Biochemist: A tryptophan sits among the strands of this site on Desulfobulbaceae small ribosomal subunit protein bS6.

The target is: MRNYESVIIVRPSAGSEAELTGVIDKYSGVITAHEGEIGGVDRWGLKKLAYPISKETQGVYLLFRYTTSPDGIKELERLLRIDDRILKFLTVKLTGEEAPFTPSEDEGGNGDEEAAGDEAEGNDNNEDNGEDNA

The starting nanobody is: QVQLQESGGGLVQPGGSLRLSCAASGSTENIYRTGWYRQAPGKQREQVATIYIFDPTLYADSVKGRFTISRDNAKNTVYLQMNSLKPEDTAVYYCNARTYDDDRTAYNSWGQGTQVTVSS

Predicted complex (target, then binder):
Amino acid sequence: MRNYESVIIVRPSAGSEAELTGVIDKYSGVITAHEGEIGGVDRWGLKKLAYPISKETQGVYLLFRYTTSPDGIKELERLLRIDDRILKFLTVKLTGEEAPFTPSEDEGGNGDEEAAGDEAEGNDNNEDNGEDNA
Amino acid sequence: QVQLQESGGGLVQPGGSLRLSCAASGSTENIYRTGWYRQAPGKQREQVATIYIFDPTLYADSVKGRFTISRDNAKNTVYLQMNSLKPEDTAVYYCNARTYDDDRTAYNSWGQGTQVTVSS
Repeated sequence: MRNYESVIIVRPSAGSEAELTGVIDKYSGVITAHEGEIGGVDRWGLKKLAYPISKETQGVYLLFRYTTSPDGIKELERLLRIDDRILKFLTVKLTGEEAPFTPSEDEGGNGDEEAAGDEAEGNDNNEDNGEDNA
Repeated sequence: QVQLQESGGGLVQPGGSLRLSCAASGSTENIYRTGWYRQAPGKQREQVATIYIFDPTLYADSVKGRFTISRDNAKNTVYLQMNSLKPEDTAVYYCNARTYDDDRTAYNSWGQGTQVTVSS
């Protein structure tokens, strides 16, 4: 079991509260089905993208913090790749302890006071174009 | 390897403003998170503000509405604009960057810190 973070960007058309809860439940279920545990899911809300992704200029951000097996990661990313609601995602393996303050708590991010930036890097898997078919 | 250099700290009166800078050098292309942390004497280091890849931002409740994190990609620099400063904001402020390698393994890099003192 290893600690992971996933930044997941959801298409705005799938960004309603009910649809986001569905996204969160689906992927939390994948994680727990592979002996994983959810440490927290932060909802960061609708944000302007640094550049368009699949014709979208905005996206709804989620941060998952969790543990799972290697098989759990494989299945999670396979499903994210084919999910039309998902514009982009990045999963990283955490190598140990964070800084002295660990953000293991669910922070419930609700701020939209972001500055635009240009550091959007996805995974290196072939991604669905994220057309609106969710 | 990413190296971080903080600057912009100093002594300021309550209600004043400072802007901190965190300049990144080295292998900066895989930074997915940059944040500001602070440590007051006798306290543990705490998260202040964070900016992630694709630009969402997070703030500690104690600084929301007063502090703003931003990024200048052309300069590989992240800023913390601190307004309405209070004596409770007195601390050493540290920049942290998380990078990932080709195996998607995350690594942390830390600056050496910059002192912010808000005199009452």

Structural biologist: Structures and outcomes alike are computed from models of the interface, not measured. Numbering runs sequentially along each chain, without an antibody scheme.

Biochemist: How does changing the binder's arginine 104 to histidine affect recognition?

Structural biologist: This CDR3 arginine pairs backbone to backbone with target Lys93. Predicted recognition is essentially the same, so the starting design remains our baseline. Histidine keeps the pairing, which needs no particular side chain, and hydrogen-bonds to the backbone of target Thr91.

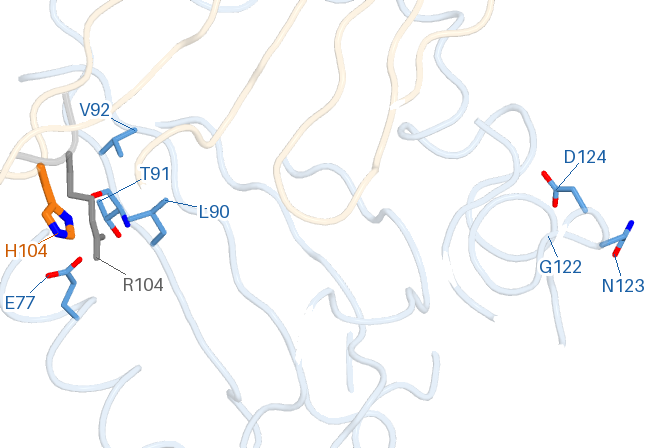
Arginine 104 to histidine near target Leu90, Thr91 and Val92, with the old side chain gray, the new orange and the target's residues blue. Throughout, dashed lines are the polar contacts of just the one model drawn; the text goes by what most predictions agree on, which may be fewer bonds.

Biochemist: What would you expect from asparagine 108 to glutamine?

Structural biologist: Asn108, in CDR3, grazes target Glu98. Expect roughly unchanged binding, so the baseline stands. The longer glutamine rests against Glu98, apparently adding little.

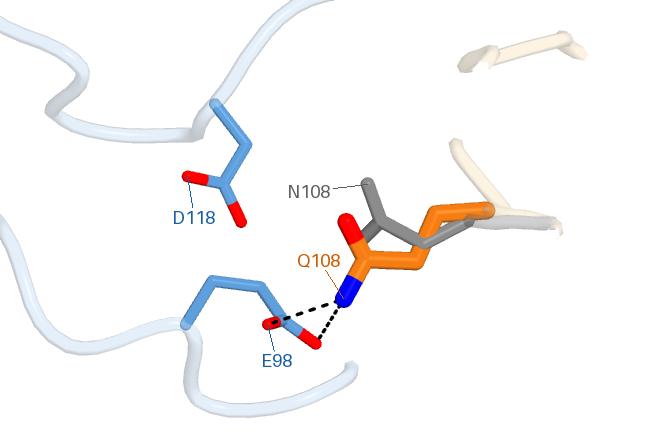
Asparagine 108 to glutamine, with target Glu98.

Biochemist: Characterise the outcome of tyrosine 32 to glutamate.

Structural biologist: This CDR1 tyrosine hydrogen-bonds to target Glu5 and lies against Leu90 and Val92. Predicted binding improves, making this the baseline. The pose shifts, and glutamate keeps the Leu90 contact but sits near the like-charged Glu5, while binder Asp103 loses its salt bridge to target Lys93. These contacts don't explain the gain.

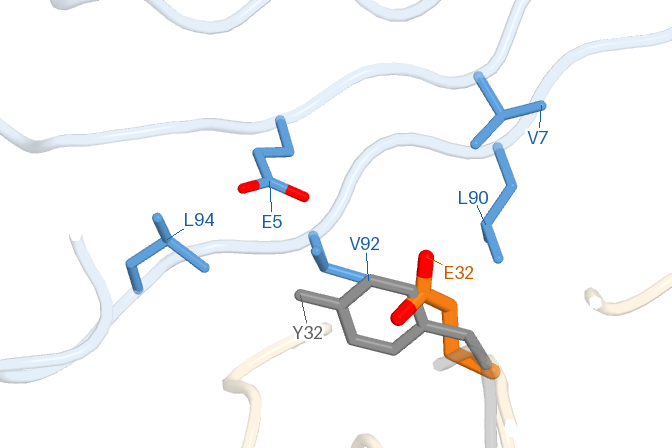
Tyrosine 32 to glutamate, with target Glu5, Leu90 and Val92.

Biochemist: Suppose the next round changes tyrosine 52 to leucine and proline 56 to glutamine. What happens?

Structural biologist: Both are in CDR2, where Tyr52 contacts target Val7 and Trp44, and Pro56 meets target Lys47 and Tyr61. Modelled binding stays put, and neither replacement is kept. Leucine retains Trp44 and glutamine both of proline's partners, which may be why little changes.

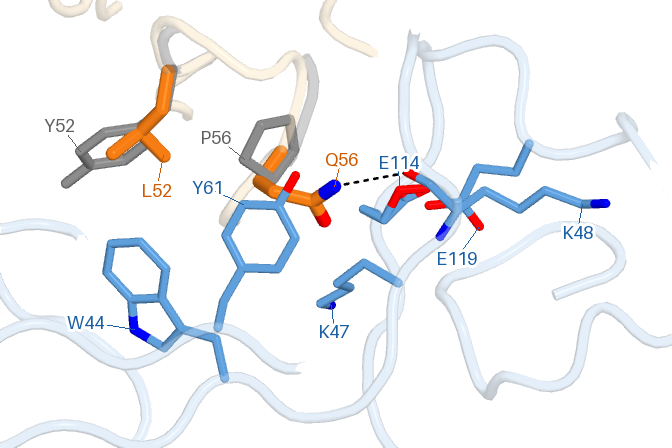
Tyrosine 52 to leucine and proline 56 to glutamine, with target Trp44, Lys47 and Tyr61.

Biochemist: How does recognition respond to tyrosine 52 to leucine with phenylalanine 54 to tryptophan?

Structural biologist: Tyr52 again touches target Val7 and Trp44, while Phe54 sits against target Ile9, Lys88 and Leu90. Predicted recognition improves, and both join the baseline. Leucine stays on Trp44. Tryptophan spans target Ile9, Tyr51, Lys88 and Phe89, with a backbone hydrogen bond to Tyr61. Its larger ring plausibly covers this largely hydrophobic patch better, though neither replacement appears alone.

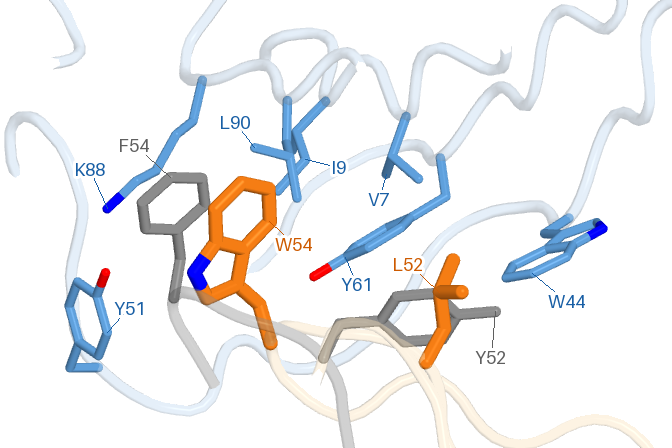
Tyrosine 52 to leucine and phenylalanine 54 to tryptophan, with target Ile9, Trp44, Tyr51 and Lys88.

Biochemist: What should I expect from aspartate 55 to tyrosine?

Structural biologist: Asp55, in CDR2, leans on target Ala50. Expect about the same binding, so aspartate stays. Tyrosine only skims target Lys48, Ala50 and Tyr61, suggesting its ring finds no snug site.

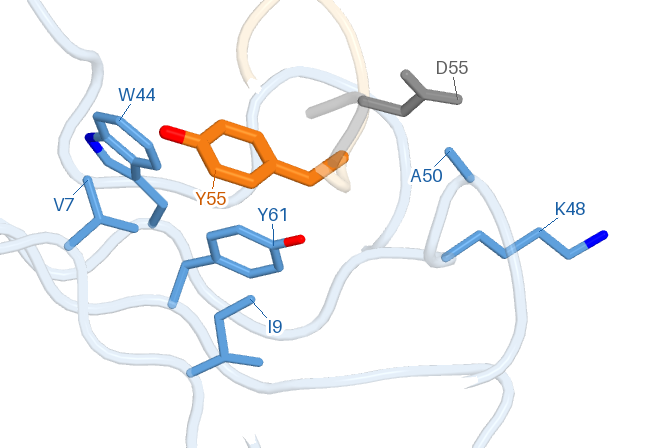
Aspartate 55 to tyrosine, with target Lys48, Ala50 and Tyr61.

Biochemist: How would you characterise proline 56 to valine?

Structural biologist: Proline rests against target Lys47 and Tyr61. Predicted binding is about unchanged, and the baseline holds. The similarly compact valine keeps both partners, which perhaps suffices, although the shifted binder loses contacts with target Tyr51 and Glu98.

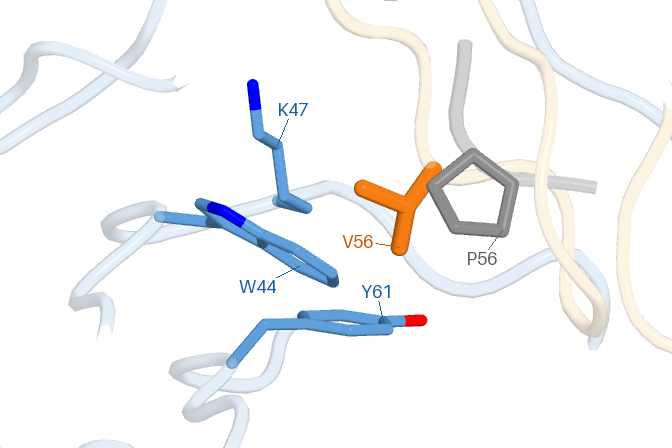
Proline 56 to valine, with target Trp44, Lys47 and Tyr61.

Biochemist: What happens with aspartate 55 to tryptophan, threonine 57 to glutamate and asparagine 108 to arginine?

Structural biologist: Asp55 touches target Ala50, Thr57 brushes target Lys47, and Asn108 now hydrogen-bonds to target Glu98 and the Glu97 backbone. Computed binding decreases, so all are dropped. Tryptophan meets target Val7 and Tyr61, glutamate has no stable partner, and arginine forms a salt bridge with Glu98. However, the binder's framework Tyr37 comes off target Ala99 and Pro100, possibly outweighing the new contacts.

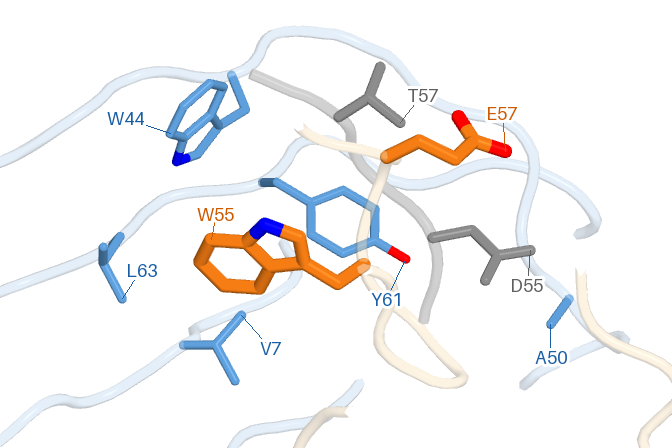
Aspartate 55 to tryptophan and threonine 57 to glutamate, with target Val7, Ala50 and Tyr61.

Biochemist: Help me understand recognition after threonine 50 to lysine and aspartate 103 to valine.

Structural biologist: Thr50, in CDR2, lightly touches target Phe101, and Asp103, in CDR3, makes a backbone hydrogen bond to target Lys93. Predicted recognition suffers, so the baseline stands. Lysine finds no lasting contact, valine hardly reaches Lys93, and binder Tyr37 again loses its hold. Those losses may be responsible, but neither replacement can be singled out.

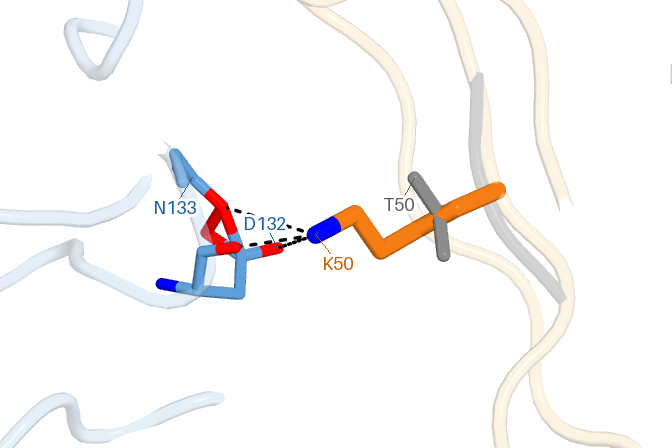
Threonine 50 to lysine, with target Asp132 and Asn133.

Biochemist: What would you expect of threonine 105 to proline?

Structural biologist: This CDR3 threonine only grazes target Lys93 and Thr95. Expect much weaker binding, so threonine stays. Proline settles against Thr95, but binder Arg104 loses its backbone pairing with Lys93, and binder Ala106 leaves target Val92. Proline's constrained backbone probably distorts the stretch lying along that strand.

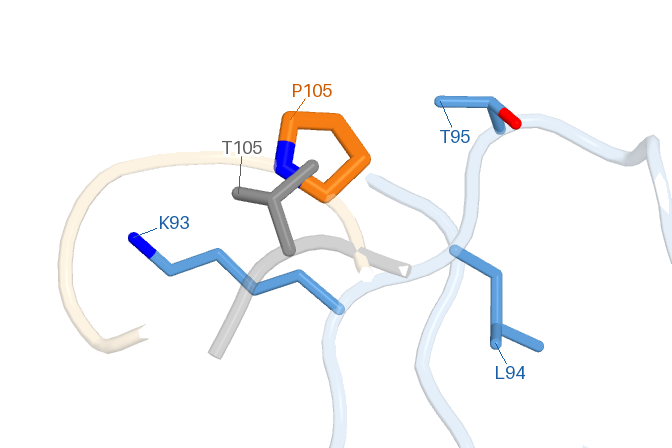
Threonine 105 to proline, with target Lys93, Leu94 and Thr95.

Biochemist: Characterise arginine 33 to asparagine together with threonine 57 to lysine.

Structural biologist: Arg33, in CDR1, forms a salt bridge with target Glu5, while Thr57 skims target Lys47. Predicted binding is impaired, and neither is kept. Asparagine touches target Phe101 instead, and lysine still only brushes Lys47. Losing the salt bridge is a plausible cause, though the lysine could contribute.

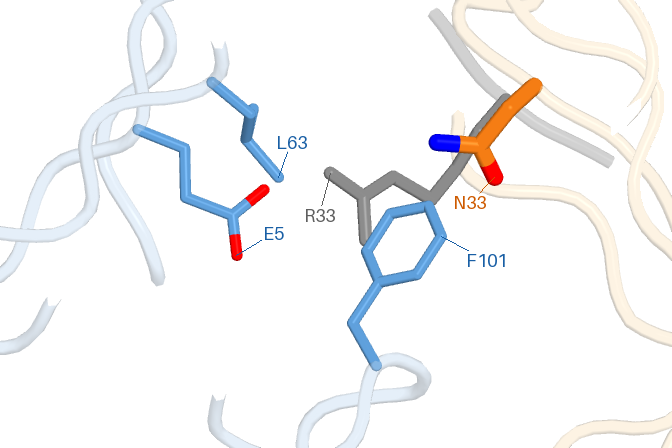
Arginine 33 to asparagine, with target Glu5, Leu63 and Phe101.

Biochemist: Suppose a round combines aspartate 55 to glycine, leucine 58 to lysine and arginine 104 to histidine.

Structural biologist: Asp55 contacts target Ala50, and Leu58, also in CDR2, contacts target Trp44 and Phe101. Arg104 touches target Leu90 and pairs with Lys93. Modelled binding increases, and all three enter the baseline. Glycine makes only light contacts. Lysine lies against target Trp44 and Ser104 and hydrogen-bonds to the Thr102 backbone. Histidine keeps the pairing and bonds to target Thr91, while binder Leu52 gains target Leu63. Glycine may let the loop settle, and lysine's long stem and polar tip may suit an aromatic ring beside exposed backbone.

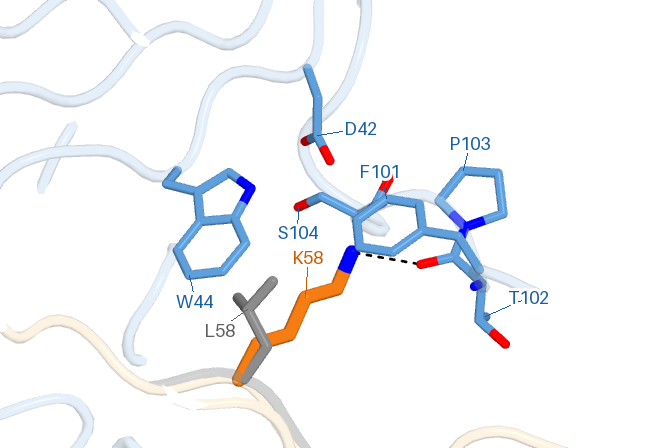
Leucine 58 to lysine, with target Trp44, Phe101, Thr102 and Ser104.

Biochemist: What does returning histidine 104 to arginine do to recognition?

Structural biologist: Histidine bonds to the backbones of target Thr91 and Lys93. Predicted recognition looks much the same, so histidine stays. Arginine keeps the pairing and trades Thr91 for target Leu90, while binder Asp103 regains its salt bridge. The previous gain therefore probably comes from position 55, 58 or both.

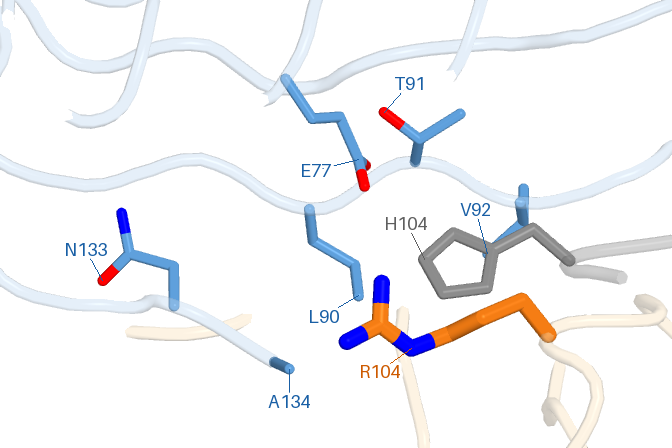
Histidine 104 to arginine, with target Leu90, Thr91 and Val92.

Biochemist: What do you expect from proline 56 to glycine?

Structural biologist: Proline now touches target Trp44, Lys47 and Tyr61. Expect stronger binding, so glycine joins the baseline. Binder residues 54, 55 and 56 gain backbone hydrogen bonds to Tyr61, and binder Thr50 reaches Trp44, although framework Gln47 leaves target Phe101. Since glutamine and valine bring no gain in earlier backgrounds, glycine's backbone freedom probably matters more than simply removing proline.

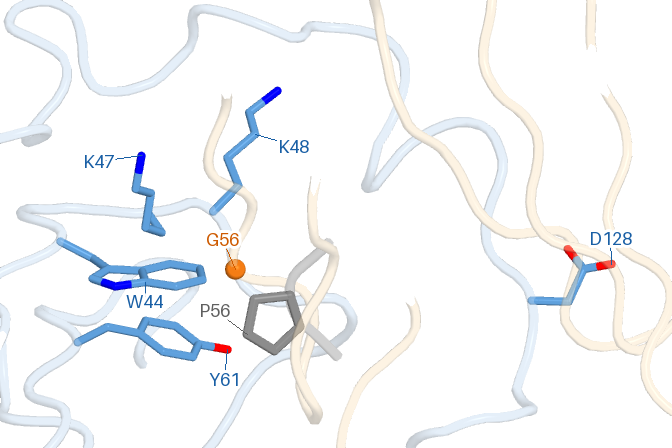
Proline 56 to glycine, with target Trp44, Lys47 and Tyr61.

Biochemist: Characterise asparagine 30 to methionine, asparagine 96 to leucine and arginine 98 to asparagine together.

Structural biologist: Asn30, in CDR1, has no regular partner. In CDR3, Asn96 grazes target Ala99, and Arg98 forms salt bridges with target Glu5 and Glu98. Predicted binding is severely impaired, so the baseline holds. The binder adopts a different pose, with methionine on target Tyr51, leucine unengaged and the new asparagine on target Val92. The lost salt bridges are a likely cause, though the replacements can't be separated.

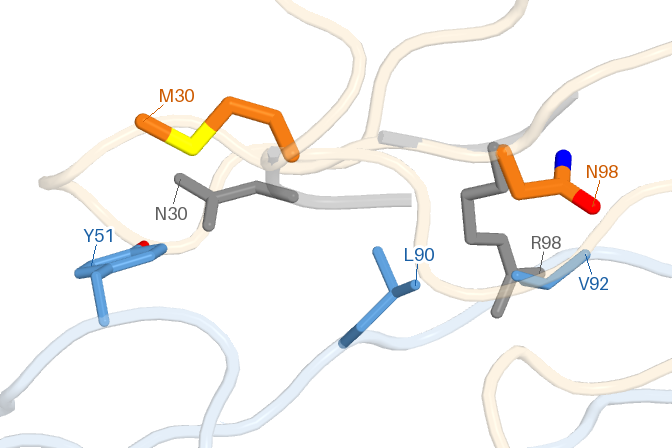
Asparagine 30 to methionine and arginine 98 to asparagine, with target Tyr51, Leu90 and Val92.

Biochemist: Which design comes out best overall?

Structural biologist: The one carrying Glu32, Leu52, Trp54, Gly55, Gly56, Lys58 and His104. It is predicted to bind far better than the start, with a confidently modelled interface.

Its sequence is: QVQLQESGGGLVQPGGSLRLSCAASGSTENIERTGWYRQAPGKQREQVATILIWGGTKYADSVKGRFTISRDNAKNTVYLQMNSLKPEDTAVYYCNARTYDDDHTAYNSWGQGTQVTVSS

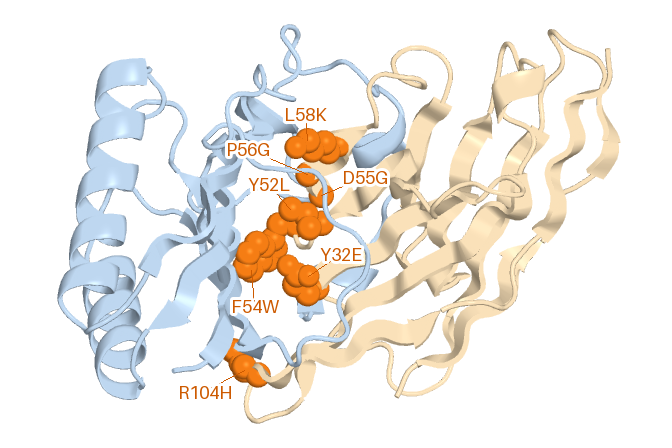
The final complex, with the target pale blue, the binder pale orange and side chains that differ from the start as orange spheres.

Biochemist: So what does this target want from a binder?

Structural biologist: In CDR2, the predictions favor a large aromatic at 54 against target Ile9, Tyr51 and Lys88, followed by glycines that bring the backbone to target Tyr61. Leucine at 52 and lysine at 58 supply aliphatic surface for target Trp44.

They also favor arginines at 33 and 98 facing target Glu5, the latter reaching Glu98 too, and framework Tyr37 and Trp110 on target Ala99 and Pro100. Binder positions 104 and 106 pair with the backbone of target Lys93, and either histidine or arginine serves at 104. Glutamate is preferred to tyrosine at 32, for unclear reasons.

They disfavor proline at 105, along with combinations that remove the arginine salt bridges or dislodge Tyr37, and they show no benefit from extra bulk at 55.